Fitting an antibody to the helical face of phage protein CII

The surface our antibody covers belongs to the phage regulatory protein CII (CP76) from Pseudomonas. It is mostly helical and rich in charge, with acidic and basic side chains surrounding a few small hydrophobic spots.

The target sequence, possibly a single domain of the protein, is: MEHIENAVHETVLDAGAKKLAPMIGLSHTALLQRTNPKNDDHKLTLAQFFLINLHSKDQRSLRALAAELGYELAPIQKASKATPMAALMETLRDSASTTQVAMDALADSVLTAQEKRDIETAVAKEMRSLQEFLNAIKSSAGLQQVG

The starting antibody Fv is: VH: QVQLTESGPGLVAPSQSLSITCTVSGFSLTTRAVHWVRQPPGKGLEWLVVIDTQDDTEYNSALKSRLSISKDNSKSQVFLKMNSLQTDDTAMYYCARGAHLDYWGQGTTLTVSS VL: DIELTQSPATLSVTPGDSVSLSCRASQSIFNYLHWYQQKSHESPRLLIKYADTLESGIPSRFSGSGSGTDFTLSINSVETEDFGMYFCQQYLDEPWTFGGGTKLEIK

A model of the two together, with the target as the first chain:
Amino acid sequence: MEHIENAVHETVLDAGAKKLAPMIGLSHTALLQRTNPKNDDHKLTLAQFFLINLHSKDQRSLRALAAELGYELAPIQKASKATPMAALMETLRDSASTTQVAMDALADSVLTAQEKRDIETAVAKEMRSLQEFLNAIKSSAGLQQVG
Amino acid sequence: QVQLTESGPGLVAPSQSLSITCTVSGFSLTTRAVHWVRQPPGKGLEWLVVIDTQDDTEYNSALKSRLSISKDNSKSQVFLKMNSLQTDDTAMYYCARGAHLDYWGQGTTLTVSS
Amino acid sequence: DIELTQSPATLSVTPGDSVSLSCRASQSIFNYLHWYQQKSHESPRLLIKYADTLESGIPSRFSGSGSGTDFTLSINSVETEDFGMYFCQQYLDEPWTFGGGTKLEIK
């Protein structure tokens, strides 16, 4: 809990507590006190937690909450504007890139910290393009024959 | 790794303007505020300005008329400008990260001298 | 502006001594106080958050206490690397302000 509360407090300070407080419906001091991880007497309501995340546009505390429960956050994917074919081509490019990066890094028995990061970056990119392709398929309003 | 690095002109004549750049890495300027703090030689720390994650700024009122701050999120850079420099603006200038000033740059020395 | 007054201005000790540094605020700042260490020719380093919470990587011989207007940084058994300047800083309200500092020096 303290980890999550510290993330909220930092978010409020980084976004500007004086400006954020009226958007949350609190005074400047009340906002600081309710987000203070060392103050057990004043607690943030769920609505206030939501409004902090909404108005700060910073999900650091929500991510901390998810991590404490063993989950990661992913943004909800909006309907894709890409055609299914364009999105598919991007997945192919990303898959080739992942394969090349992984083959180069795994060619010997030693995997450096930089090589691990390179693979992770390539895989993350491929996962995003696969999700984008799925979104493009879901967004298709029935296939039309080109004609 | 979180890093901040200041770069500036070093020596400037009185009445001229200062421009210092803070280049950051290991975090995004869209999720962490950046503060500027200065330290005259042999003296204490003076908070100057913050640019927050909403692109709003708050200035030390004593210096507000001479300061401006801006940033370029895509380049991970924060820019400090100060006009009408005087010899008592001679100091080490630091940029520092976020709510607790938990990471500081190495600082850049400004000397204002004829 | 919220003033922070640090005392003493200089504290001369030998390694192994235990010391306390004081920071007093001109008005209540609750626990919105940080402590920093600054060694010669270095940038400040965050030691303590929320007046009493030790930052990750800081030796346990450092501790902070206090709330409201009176705050204390304590160092149990000072080591040679502890000599330098110590600043308190408030973040209740802008402008954020620092105390004048306490120099911890070898006797």

Heavy-chain residues carry the prefix H:, light-chain residues L:, and target residues none. Numbering runs sequentially along each chain. Every structure and every change in binding here is computed, and none has been seen in an experiment.

At the outset, the heavy chain gathers around Asp14 and Ala15, while the light chain covers His9 and the stretch from His28 to Lys38. We compare each mutant with the baseline, the best design so far.

H:Gly98Asn is predicted to impair binding. This CDR-H3 glycine only grazes Asp14, and with asparagine the model cannot place the antibody reliably. There may be little room for a side chain here.

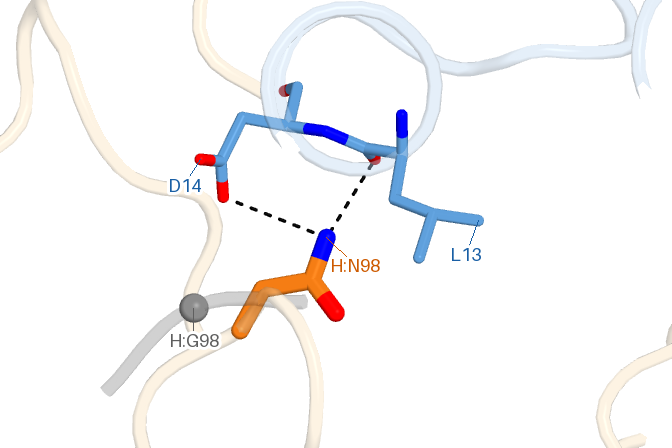
H:Gly98Asn near Leu13 and Asp14, with the old side chain in gray, the new one in orange and the target's residues in blue. The close-ups each come from a single predicted structure, whose polar contacts are dashed; the text goes by what most predictions agree on, which may be fewer bonds.

H:Ala33Leu + H:Gln54Leu is predicted to be tolerated, with no real gain. Position 33 still rests against Asp14 but loses its backbone hydrogen bond to it. H:Leu54 gives up glutamine's bond to the Ser56 backbone and adds contact with Lys19. Extra packing may offset the lost bonds, and we keep the baseline.

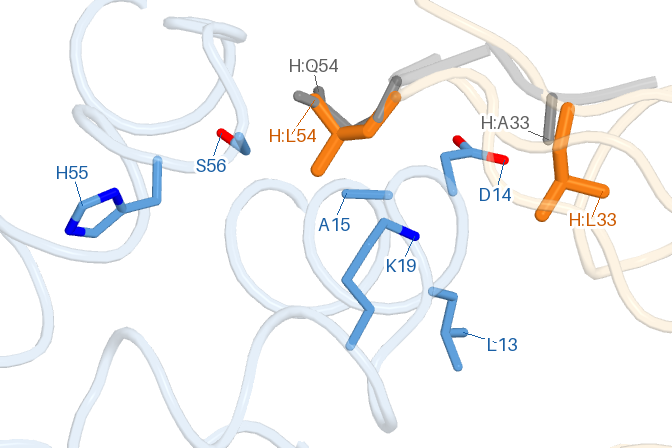
H:Ala33Leu + H:Gln54Leu, with Asp14, Ala15, Lys19 and Ser56.

H:Thr31Ile + H:Gly98Arg is expected to hurt. The threonine's backbone bonds to Arg60 in the baseline, but the mutant has no dependable structure to compare. Enlarging H:Gly98 is again a suspect, though we cannot separate the edits.

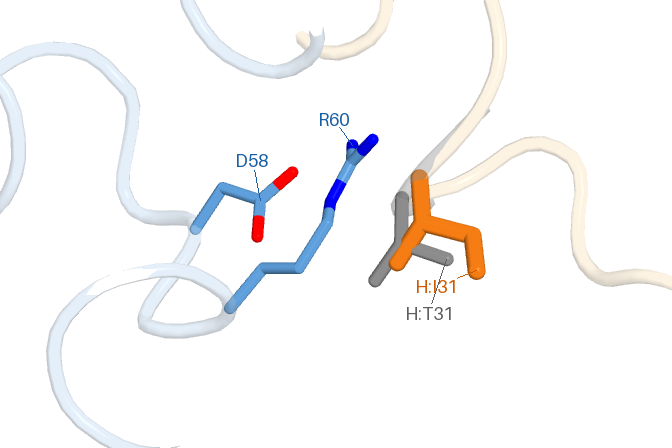
H:Thr31Ile beside Asp58 and Arg60.

L:Tyr91Arg is predicted to be damaging. In CDR-L3, the tyrosine lies against Leu13 and hydrogen-bonds to His9. Arginine leaves the binding arrangement uncertain, perhaps because a flexible, charged chain replaces a ring poorly on that hydrophobic spot.

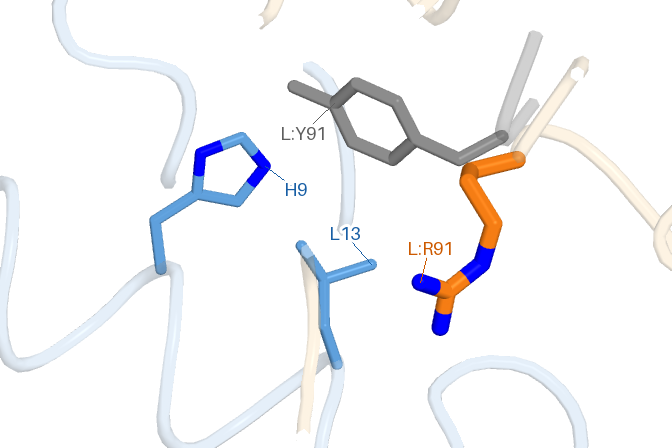
L:Tyr91Arg beside His9 and Leu13.

H:Thr53Met is predicted to improve binding. The CDR-H2 threonine hydrogen-bonds to the Asp14 backbone. Methionine drops that bonding but stretches across Asp14, Ala15 and Asp58, while neighboring H:Gln54 gains a bond to the His55 backbone. The longer reach probably outweighs the loss, and this mutant becomes our baseline.

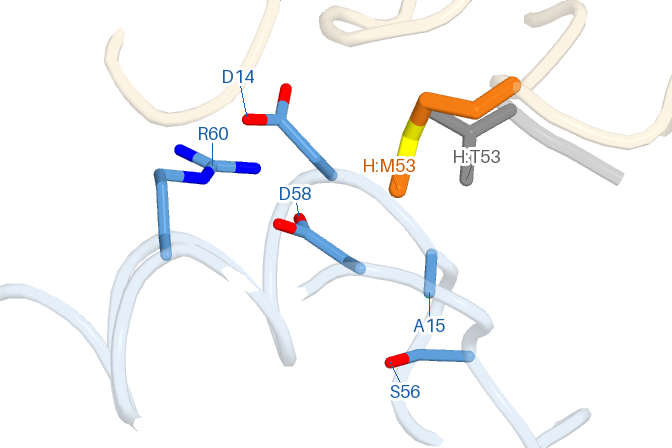
H:Thr53Met, with Asp14, Ala15 and Asp58.

With H:Gln54Tyr, the model predicts a large loss of binding. Glutamine bonds to the backbone of His55 and Ser56 and leans on Lys57, whereas tyrosine yields no trustworthy complex. Since leucine passed in an earlier pair, the rigid ring's bulk is a likelier problem than the missing amide.

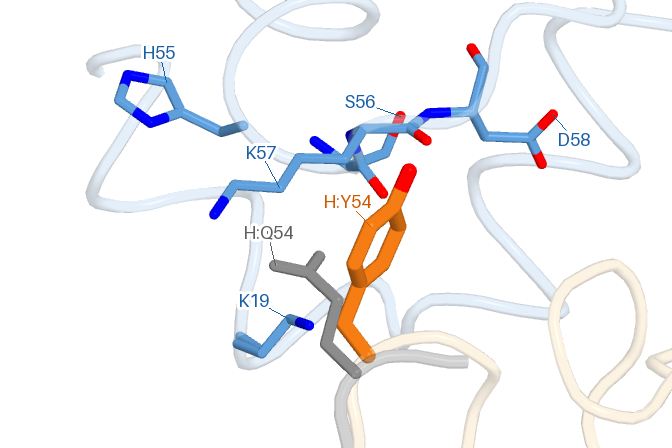
H:Gln54Tyr laid onto the baseline's pose, near His55, Ser56 and Lys57.

H:Asp52Tyr is predicted to be strongly advantageous. Aspartate forms a salt bridge with Lys19, while tyrosine spreads over Asp14, Ala15 and Gly16. Alanine and glycine leave the backbone exposed, which plausibly suits a flat ring. H:Met53 also regains the backbone bond to Asp14, and H:Glu58 pairs with Lys19, although H:Arg32 and H:Asp56 lose their salt bridges. We carry the tyrosine forward.

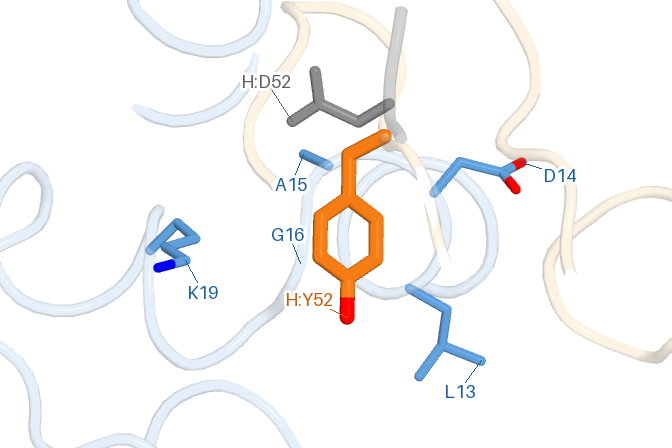
H:Asp52Tyr, with Asp14, Ala15, Gly16 and Lys19.

H:Asp56Asn + L:Leu92Phe is expected to help. Asparagine stays against Lys19 and adds a hydrogen bond to the Ala15 backbone. Phenylalanine keeps its position's backbone bond to His28 and newly covers Thr29 and Leu32, natural partners for a hydrophobic ring. Either edit could be responsible, and both join the baseline.

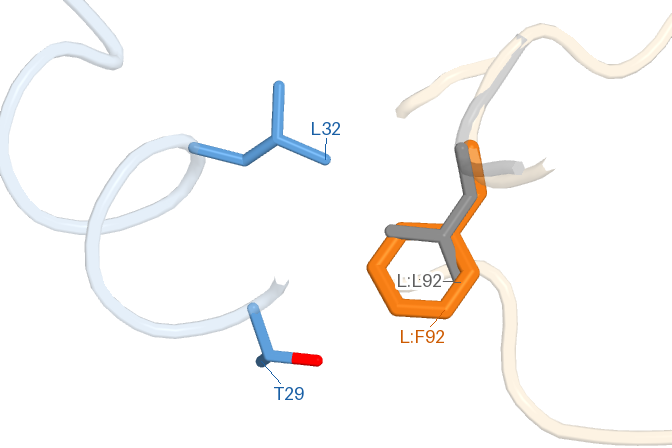
L:Leu92Phe beside Thr29 and Leu32.

H:Asn56Lys leaves predicted binding about the same. Lysine still touches Lys19, despite their like charges, but loses the bond to Ala15. Elsewhere, H:Tyr52 gains contact with Lys19 and L:Glu94 loses its salt bridge to Lys18. These shifts may balance, and asparagine stays.

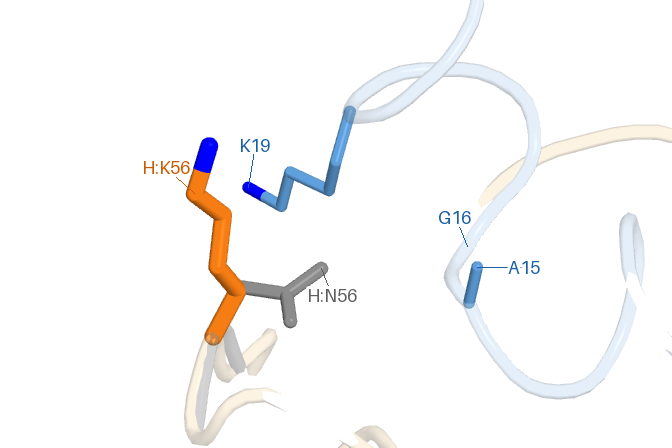
H:Asn56Lys near Ala15, Gly16 and Lys19.

H:Arg32Ile + L:Glu94Tyr is predicted to impair binding severely. Isoleucine removes a positive charge near Arg60, but also the packing against it, and touches Asp14 instead. Tyrosine remains against Lys18 without glutamate's salt bridge or backbone hydrogen bond. H:Ala33 and H:Met53 also lose their backbone bonds to Asp14. Weakening both sites may explain the drop, though neither edit is tested alone.

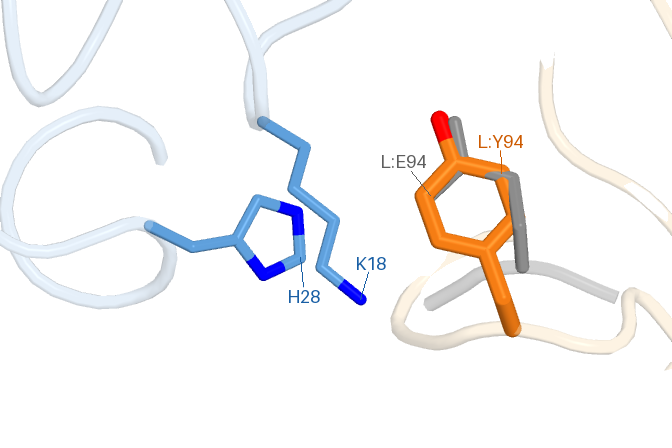
L:Glu94Tyr beside Lys18 and His28.

For H:Asn56Gln, the prediction is essentially no change. Like lysine, glutamine keeps contact with Lys19 and gives up the bond to Ala15, so that bond appears dispensable. Salt bridges reshuffle: L:Glu94 lets go of Lys18, while H:Arg32 pairs with Asp14 and H:Glu58 with Lys19. The baseline stands.

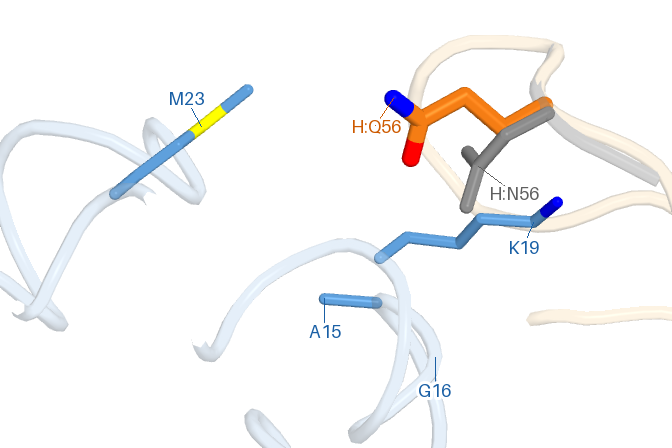
H:Asn56Gln near Ala15, Lys19 and Met23.

H:Glu58Gly + L:Tyr32Trp is expected to be damaging. The glutamate only brushes Lys18, and glycine makes no lasting contact. Tryptophan still covers Leu32, Gln33 and Asn36, but loses tyrosine's hydrogen bonds to them and its contact with His9. Nearby, L:Phe30 comes away from Thr29 and Gln33. That points toward the CDR-L1 edit, although glycine could also loosen CDR-H2.

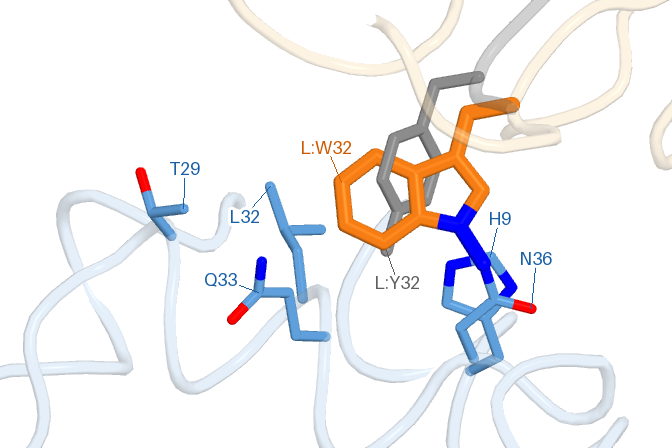
L:Tyr32Trp, with His9, Leu32, Gln33 and Asn36.

H:Tyr52Arg + L:Thr53Asp is predicted to be tolerated, leaving us about level. Arginine covers the same Asp14 to Gly16 stretch as tyrosine and bonds to the Leu13 backbone. Aspartate adds a salt bridge to the existing contact with Lys38, but L:Glu94 loses its bridge to Lys18. One edit could mask the other, and neither is kept.

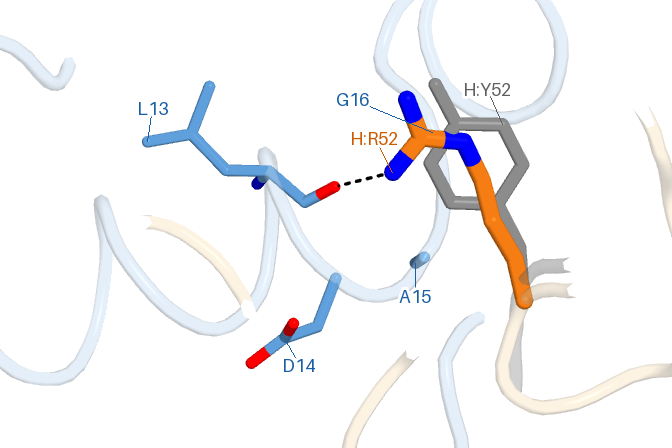
H:Tyr52Arg, with Leu13, Asp14, Ala15 and Gly16.

H:Thr31Asp is expected to make little difference. Both residues bond to Arg60 through their backbone, and the new charge finds no salt bridge. The side chain seems to contribute little, so threonine remains.

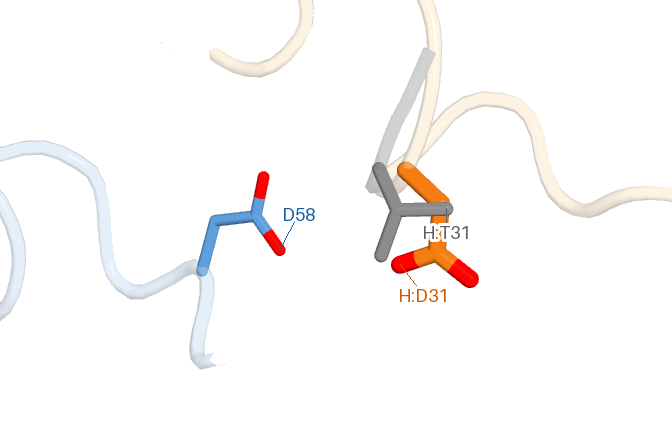
H:Thr31Asp near Asp58.

H:Tyr52Leu is predicted to hurt binding. Leucine covers Ala15 and Gly16 but no longer reaches Asp14, and H:Asn56 loses its bond to Ala15. Tyrosine and arginine both span the whole stretch, which suggests that reach matters more than hydrophobicity alone. We keep tyrosine.

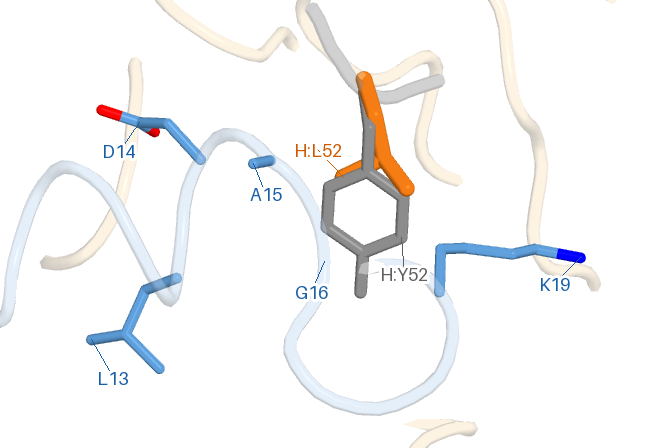
H:Tyr52Leu, with Asp14, Ala15 and Gly16.

The best design overall carries H:Asp52Tyr + H:Thr53Met + H:Asp56Asn + L:Leu92Phe. Its interface is modelled with confidence, and it is predicted to bind far better than the starting antibody.

Its sequence is: VH: QVQLTESGPGLVAPSQSLSITCTVSGFSLTTRAVHWVRQPPGKGLEWLVVIYMQDNTEYNSALKSRLSISKDNSKSQVFLKMNSLQTDDTAMYYCARGAHLDYWGQGTTLTVSS VL: DIELTQSPATLSVTPGDSVSLSCRASQSIFNYLHWYQQKSHESPRLLIKYADTLESGIPSRFSGSGSGTDFTLSINSVETEDFGMYFCQQYFDEPWTFGGGTKLEIK

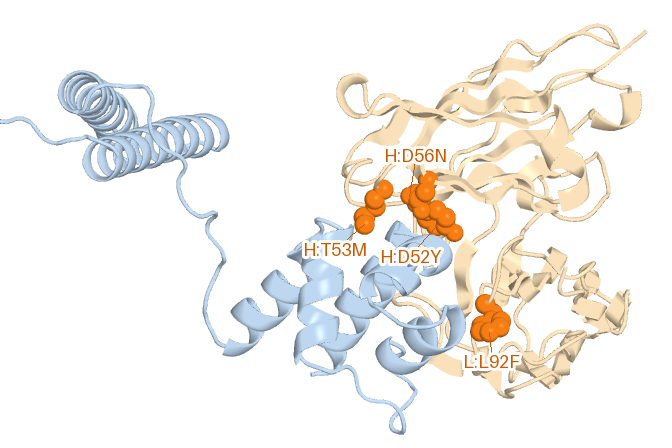
The whole final complex, with the target in pale blue, the antibody in pale orange and the side chains that differ from the start as orange spheres.

So what does this target want? The predictions favor broad coverage of Asp14, Ala15 and Gly16, with a long side chain such as tyrosine at H:52 and methionine at H:53. Backbone hydrogen bonds from H:Ala33, H:Met53 and H:Ala99 hold Asp14. In the light chain, they favor tyrosine at L:91 against Leu13 and, on the evidence of paired edits, phenylalanine at L:92 over Thr29 and Leu32 and a hydrogen-bonding tyrosine at L:32 beside Gln33 and Asn36.

Positions H:31 and H:56 accept the polar and charged replacements tried alone, and extra salt bridges bring no dependable predicted gain. The predictions argue against enlarging H:Gly98, putting tyrosine at H:54 or arginine at L:91, shortening H:52, or replacing H:Arg32 and L:Glu94 together with uncharged, hydrophobic residues.